Shaping a minibinder against a Bacillota NTP pyrophosphohydrolase

The target is an NTP pyrophosphohydrolase from Bacillota, possibly one domain of a larger protein. Its site is a patch of hydrophobic strand residues, bordered by acidic side chains on one side and basic ones on another.

Target sequence: MDYRRIRTQAIIMRGHHVLMVRTPGDHWMLPGGDAEEGETPEDALIRTVSFETGAEIKVIKHLTREKNVHEPYRLVLTFLGELESLSYDPSTYIGPLEVDWRSMRAPELKEEIYDKHLAGKERQ

Starting binder, 70 residues: EISEEQIEELAAEVESLAERAGGENDRVRYSVEIAKELIEDLKEEDDPEVKQELFEFIKEMLDALEEKLR

Computed backbone of the complex, before any changes:
Amino acid sequence: MDYRRIRTQAIIMRGHHVLMVRTPGDHWMLPGGDAEEGETPEDALIRTVSFETGAEIKVIKHLTREKNVHEPYRLVLTFLGELESLSYDPSTYIGPLEVDWRSMRAPELKEEIYDKHLAGKERQ
Amino acid sequence: EISEEQIEELAAEVESLAERAGGENDRVRYSVEIAKELIEDLKEEDDPEVKQELFEFIKEMLDALEEKLR
């Protein structure tokens, strides 16, 4: 089985909040994962976001690519996801990860999420 | 190394898929637009290893789209 070098992830917004996940005790990150064989990036995001967060999304467009930022990946591709439904309250969801809506007005998230992926793209 | 001709062939594949998809499948339509955006990223990528990985990713994506259109 070949090791994938590209990760896909989604920004899913509600107001100035973005849906994020983490392993308890680790940093918050955008939900997503690798495409499996026979899967488009859209399918991969729909599947992995649903599994990680309980959110059902539509993948709208590509936002950014980042090179060599997360081993073993050579690329991380970030997409805009539109929330269609949410089966569970993310703050109480019992999955393998913690899930929460995080404010992009918090300085670190403004820099890491809004400035990096959304600034300059929201007018398109 | 990824040639300009290979990139143009990839772009032609995307346009062919776009025409076949039409308006019949919303998810295929979004994936086609994403593929077009990634091809533009491919043209702009200067790092040969990243360019190769992105090329292969787009090819796999198009193969998956072909399967959806059968």

The binder faces the site with helices 2 and 3. Its Ile34, Leu38, Leu54, Phe57 and Met61 cover a patch that includes target Ile6, Pro41, Leu75, Leu77 and Phe79, while its acidic residues pair with target Arg65, Lys67 and Arg74.

All structures and binding effects here are computed, and none is measured. Each round mutates the binder and compares it with the baseline, the best design so far.

Round 1. What do p.Asp41Gln in helix 2 and p.Glu49Asp and p.Glu53Tyr in helix 3 do together?

Result: Predicted affinity decreases sharply, and the baseline stays. Binder Asp41 and Glu49 originally form salt bridges with target Arg65 and Arg74, respectively, and binder Glu53 lies against target Arg5 and Arg74. The variant cannot be placed reliably. Removing acidic groups beside these arginines may be costly, but no mutation is isolated.

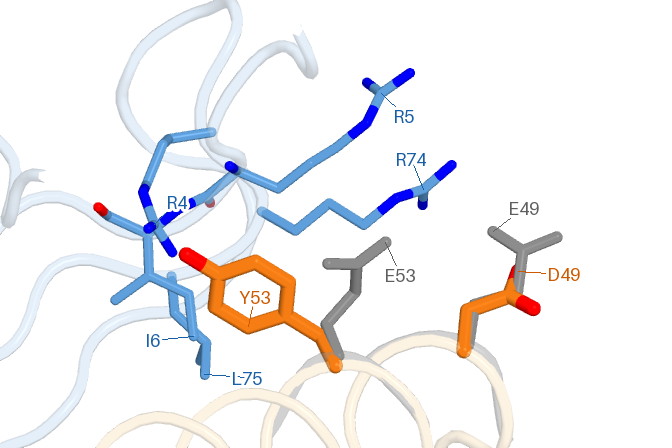
Binder p.Glu53Tyr and p.Glu49Asp are overlaid on the earlier pose near target Arg5 and Arg74, with old side chains gray, new ones orange and target residues blue. Dashes in these pictures mark polar contacts in a single prediction; a bond that most other predictions lack is treated as absent in the text.

Round 2. How does the binder fare with p.Glu44Gln in helix 2 and p.Glu45Gly in the following loop?

Result: Predicted binding is reduced, so neither is kept. Binder Glu44 only grazes target Arg65, whereas binder Glu45 forms salt bridges with target Arg65 and Lys67. Glycine cannot make those bridges and may loosen the loop, although the variant's pose is too uncertain to show the cause.

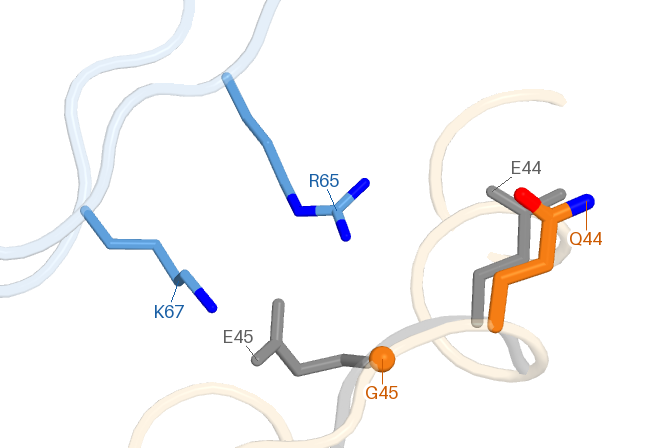
Binder p.Glu45Gly and p.Glu44Gln are laid onto the earlier pose beside target Arg65 and Lys67.

Round 3. What follows from p.Arg27Asn in helix 2?

Result: Predicted binding is essentially unchanged, and the baseline stands. Binder Arg27 brushes target Glu42, and the asparagine makes similarly faint contact with target Lys58. Neither seems to contribute much in this pose.

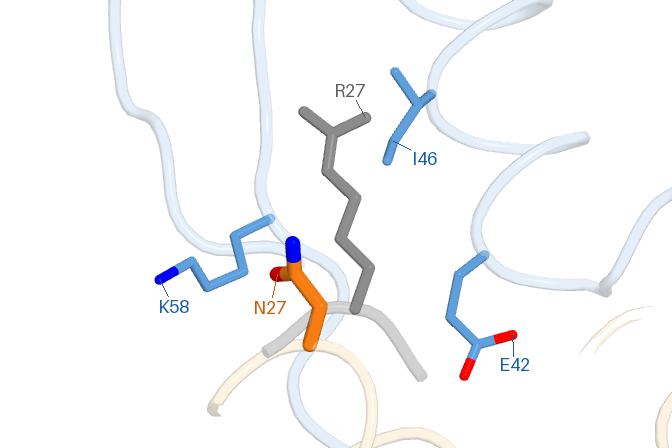
Binder p.Arg27Asn is shown with target Glu42, Ile46 and Lys58.

Round 4. What happens when p.Glu37Met in helix 2 joins p.Glu49Pro and p.Glu53Lys?

Result: Predicted binding is greatly reduced, and the set is dropped. In the baseline, binder Glu37 hydrogen bonds to the backbone of target His62, and the other two glutamates meet target Arg74. No dependable pose emerges for the variant. Proline may disturb helix 3, and lysine may be repelled by target Arg5 and Arg74.

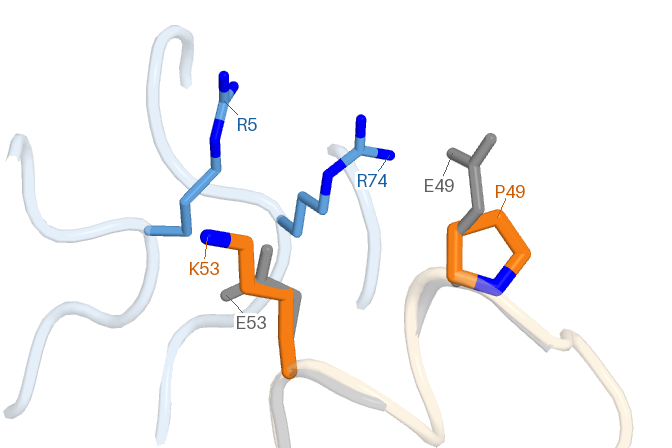
Binder p.Glu53Lys and p.Glu49Pro are superimposed on the earlier pose near target Arg5 and Arg74.

Round 5. What is the effect of p.Ile34Phe in helix 2, p.Glu45Gln in the loop and p.Val50Tyr in helix 3?

Result: Predicted affinity decreases steeply, leaving the baseline in place. Binder Ile34 originally rests on target Phe79, and binder Val50 on target Lys67 and Leu75. The variant enlarges both and neutralizes the salt-bridging binder Glu45. Crowding or lost charge could be responsible, but there is no trustworthy pose to distinguish them.

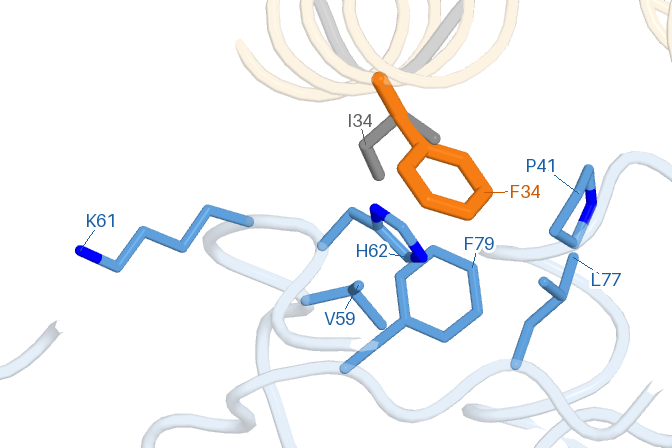
Binder p.Ile34Phe is overlaid on the earlier pose among target Val59, His62, Leu77 and Phe79.

Round 6. What does p.Leu38Phe in helix 2 do alone?

Result: Predicted binding is reduced, and leucine stays. Binder Leu38 fits against target His62 and Leu77, while the variant's placement is uncertain. Both side chains are hydrophobic, so the ring's size or shape is the likelier problem.

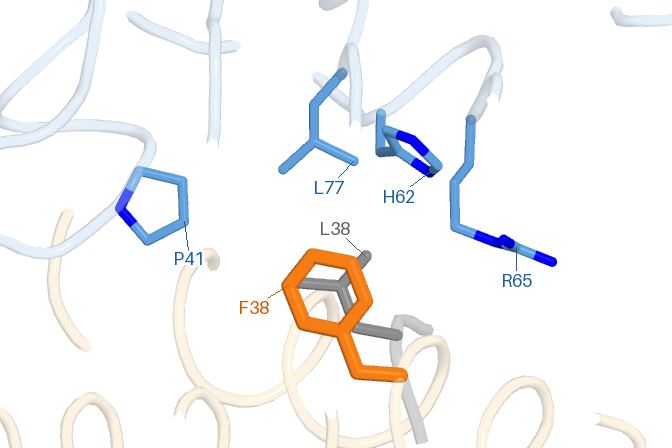
Binder p.Leu38Phe appears with target Pro41, His62, Arg65 and Leu77.

Round 7. How do p.Tyr30Gln in helix 2 and p.Met61Trp in helix 3 change the prediction?

Result: Predicted affinity increases greatly, and both enter the baseline. Binder Tyr30 leans on target Lys58, whereas the glutamine contacts target Ile60 and hydrogen bonds to its backbone. Binder Trp61 keeps methionine's contact with target Pro41 and also reaches target Glu42 and Phe79, suggesting that its broad ring fills the patch more fully. Binder Ile34 gains contact with target Val59 and Ile60. Either mutation, or both, could account for the gain.

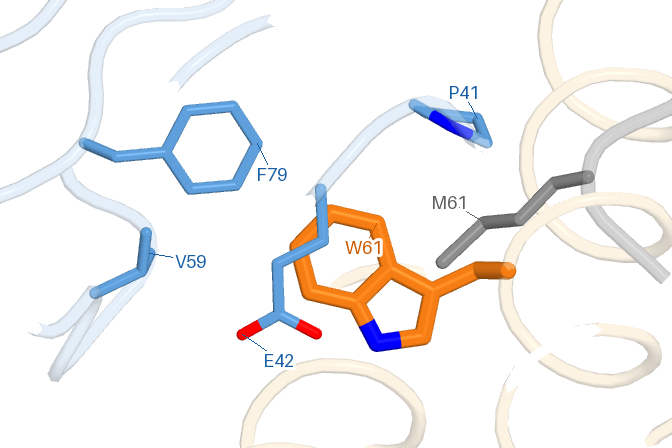
Binder p.Met61Trp is drawn with target Pro41, Glu42, Val59 and Phe79.

Round 8. What comes of p.Ser31Thr in helix 2 with p.Phe57Val and p.Glu60Phe in helix 3?

Result: Predicted binding is strongly reduced, and none is retained. Binder Thr31 preserves serine's hydrogen bond to target Glu42. Binder Phe57 spans target Ile6, Thr8, Pro41, Leu77 and Phe79, of which valine reaches only Ile6. Binder position 60 trades target Pro41 for Tyr3, Gly38 and Glu39. A ring added at the edge apparently cannot replace one removed from the centre.

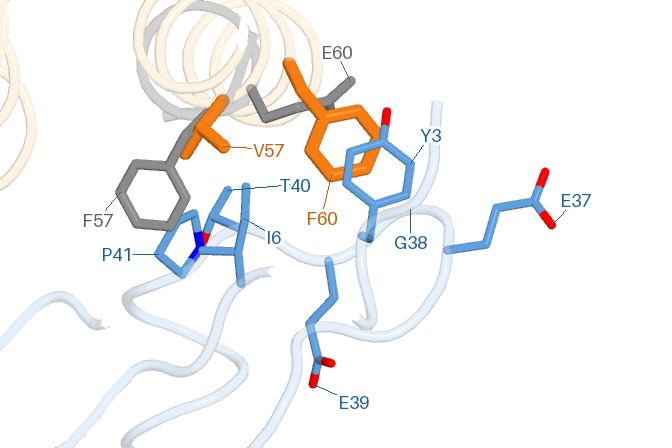
Binder p.Phe57Val and p.Glu60Phe are shown near target Tyr3, Ile6, Gly38, Glu39 and Pro41.

Round 9. What do p.Arg27Glu, p.Gln30Arg and p.Glu53Phe do in combination?

Result: Predicted binding is improved, making this the baseline. Binder Phe53 gives up glutamate's salt bridge to target Arg74 and instead lies against that arginine and target Ile6, a plausible setting for an aromatic ring. Binder Arg30 hydrogen bonds to the backbone of target Val59. New salt bridges join binder Asp47 to target Arg74 and binder Lys68 to target Glu42. These gains may outweigh the like charges now close together: binder Glu27 with target Glu42, and binder Arg30 with target Lys58.

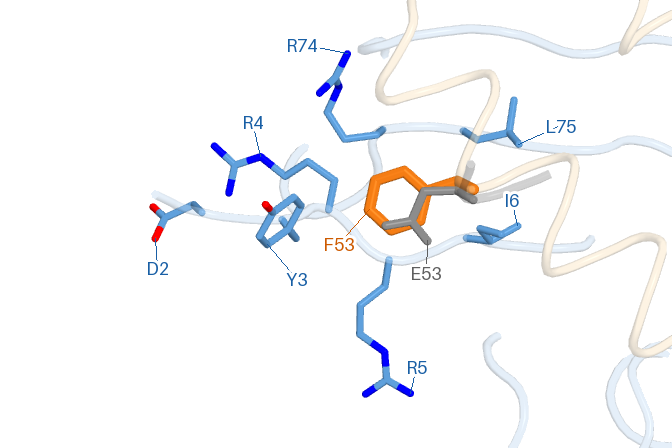
Binder p.Glu53Phe appears beside target Arg5, Ile6, Arg74 and Leu75.

Round 10. How does p.Lys68Arg in helix 3 fare?

Result: There is a large decrease in predicted affinity, so lysine remains. Binder Lys68 pairs with target Glu42, and the arginine pairs with target Asp43. The contacts do not explain the loss, since lysine also pairs with target Asp43 in the starting design.

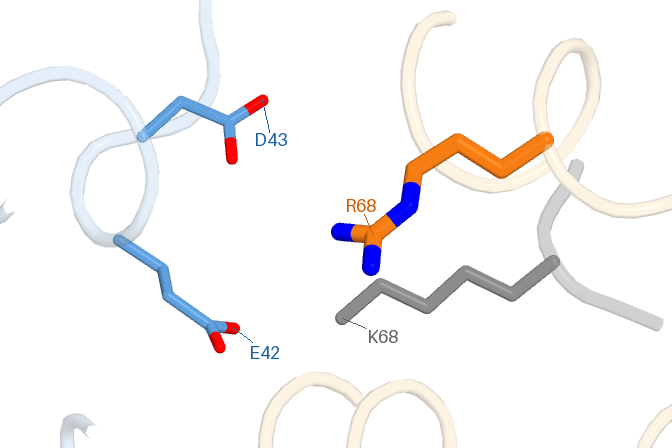
Binder p.Lys68Arg is drawn beside target Glu42 and Asp43.

Round 11. What happens with p.Arg30Gln alone?

Result: Predicted binding is greatly reduced, and arginine is kept. Binder Arg30 contacts target Ile60 and bonds to the backbone of target Val59; the glutamine contacts target Lys61 and bonds to the backbone of target Ile60. The salt bridge from binder Asp47 to target Arg74 also disappears. Glutamine is part of the gain in round 7, so its value may depend on its neighbours, with arginine perhaps now balancing binder Glu27.

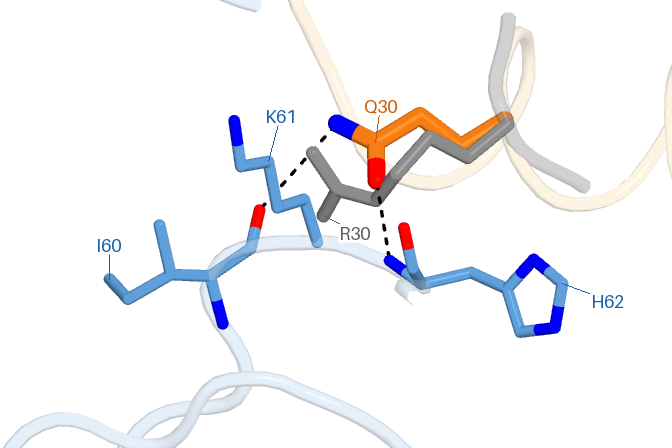
Binder p.Arg30Gln is shown near target Ile60, Lys61 and His62, with the old binder laid onto the new pose.

Round 12. What does p.Ile34Arg do?

Result: Predicted affinity decreases sharply, and the baseline holds. Binder Ile34 nestles among target Val59, Ile60, Lys61 and Phe79. The variant has no reliable pose, but a long, positive side chain probably suits this mostly hydrophobic spot poorly, especially beside a lysine.

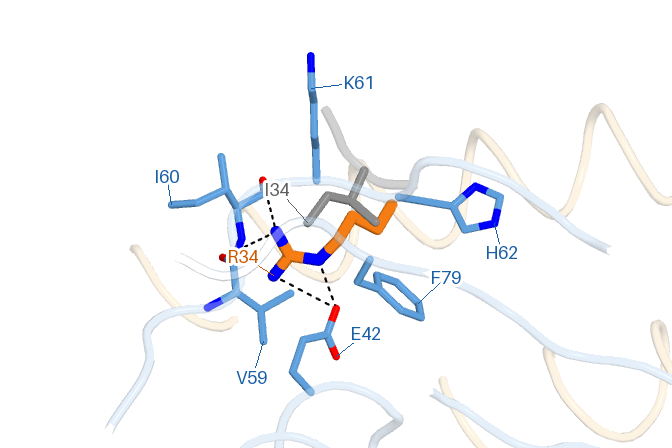
Binder p.Ile34Arg appears among target Val59, Ile60, Lys61 and Phe79.

Round 13. What follows from p.Ser31Pro in helix 2 with p.Phe53Asp and p.Leu54Ile in helix 3?

Result: Predicted binding is much reduced, and the set is discarded. The pose shifts, and binder Pro31 presses on target Glu42, which serine only skims. Binder Asp53 forms salt bridges with target Arg4 and Arg74 but lacks the ring's contact with target Ile6. Binder Ile54 loses leucine's contacts with target Leu75 and Leu77. The added charge pairs seem unable to offset lost hydrophobic packing and possible helix strain from proline.

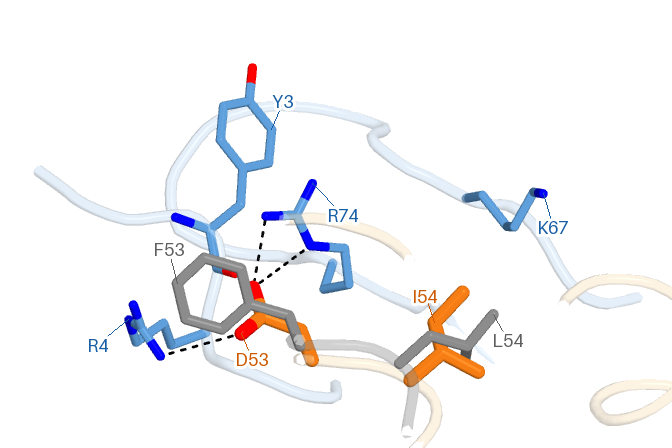
Binder p.Phe53Asp and p.Leu54Ile are shown with target Arg4, Lys67 and Arg74, with the old binder overlaid on the new pose.

Round 14. How do p.Asp41Asn, p.Glu45Ile and p.Phe57Tyr act together?

Result: Predicted affinity decreases greatly, so none carries forward. Binder Asp41 and Glu45 supply the salt bridges to target Arg65 and Lys67, and both replacements are neutral. Tyrosine adds a hydroxyl where binder Phe57 meets the hydrophobic centre. Either kind of change could hurt, and the variant cannot be positioned with confidence.

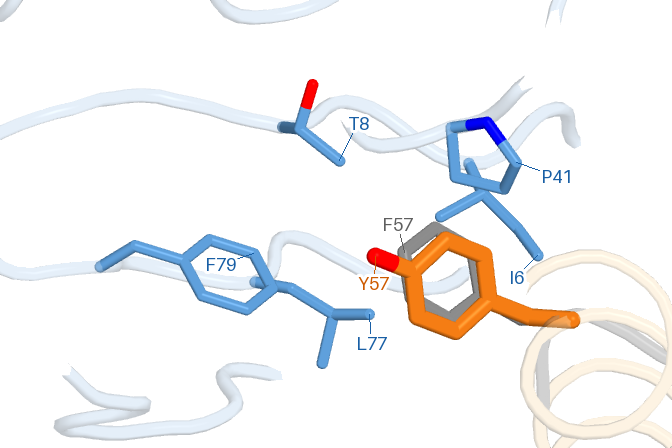
Binder p.Phe57Tyr is laid onto the earlier pose among target Ile6, Thr8, Pro41, Leu77 and Phe79.

Round 15. What is the effect of p.Val50Tyr by itself?

Result: Predicted affinity increases, and tyrosine joins the baseline. Binder Val50 touches target Lys67 and Leu75; the tyrosine lies against target Lys67 and Arg74 and hydrogen bonds to the latter's backbone. The pose shifts, and binder Glu27 gains a hydrogen bond to target Thr40, so the benefit may extend beyond the ring. The loss in round 5 therefore probably reflects the accompanying mutations or the different baseline.

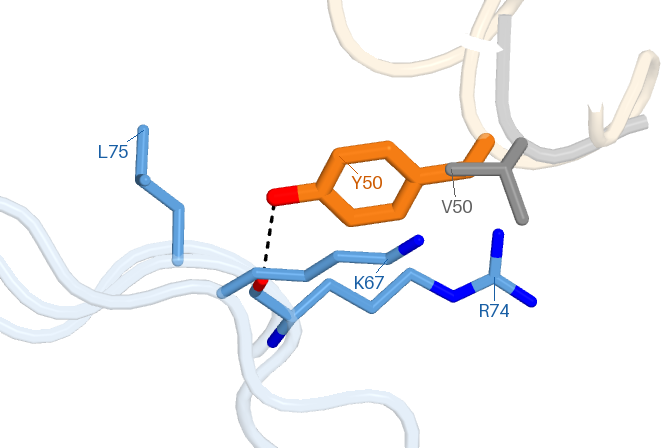
Binder p.Val50Tyr is drawn with target Lys67, Arg74 and Leu75, with the old binder superimposed on the new pose.

Round 16. What comes of p.Glu37Leu?

Result: Predicted binding is improved, and the mutation is kept. Binder Glu37 now lies along target Arg65 and forms a salt bridge with it. Leucine retains the contact without the charge, perhaps suiting the arginine's hydrocarbon stem at a lower cost of shedding water. Binder Glu49 gains a salt bridge to target Arg5, and binder Tyr50 exchanges target Arg74, including the hydrogen bond, for target Tyr73.

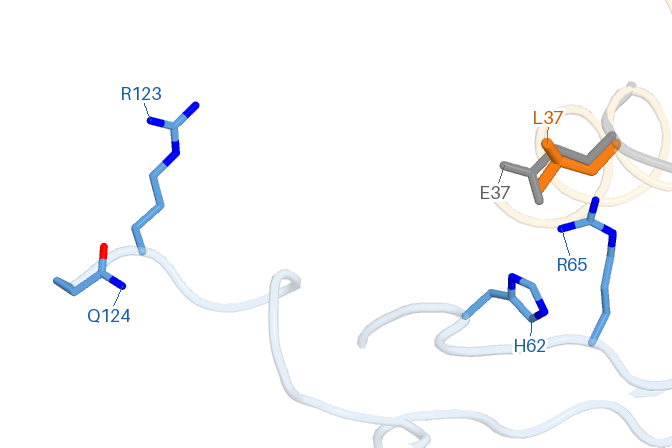
Binder p.Glu37Leu appears near target His62 and Arg65.

The best design overall comes from round 16, with a confidently modelled interface and predicted binding greatly improved over the start. It carries p.Arg27Glu, p.Tyr30Arg, p.Glu37Leu, p.Val50Tyr, p.Glu53Phe and p.Met61Trp.

Final binder: EISEEQIEELAAEVESLAERAGGENDEVRRSVEIAKLLIEDLKEEDDPEYKQFLFEFIKEWLDALEEKLR

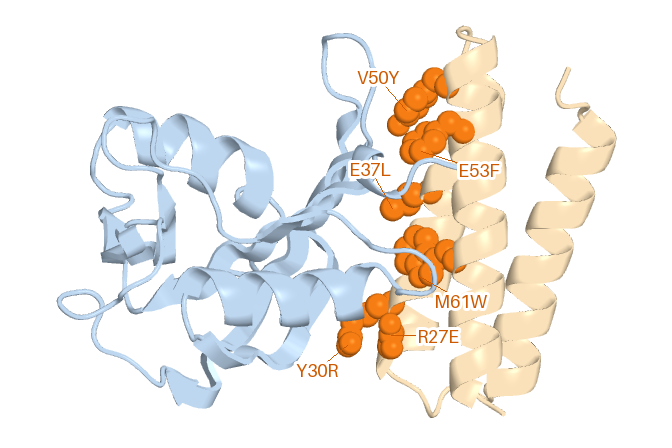
The whole final complex shows the target in pale blue and the binder in pale orange, with side chains that differ from the start as orange spheres.

For this target, the predictions favor a closely fitted hydrophobic centre. Binder Ile34 and Leu38 supply aliphatic side chains, and binder Phe53, Phe57 and Trp61 supply rings, together covering target Ile6, Pro41, Leu75, Leu77 and Phe79. Evidence for those three rings comes only from combined mutations. Single mutations support binder Arg30 near target Glu42 and Val59, binder Leu37 against target Arg65, and binder Tyr50 against target Lys67.

Around the rim, the predictions favor keeping binder Asp41, Glu45 and Glu49 acidic, opposite target Arg65, Lys67 and Arg5, and keeping lysine at binder position 68 near target Asp43. They argue against arginine at binder positions 34 and 68 and phenylalanine at 38. With less certainty, they also argue against shrinking binder Phe57, placing proline in the contacting helices, or neutralizing several rim acids at once.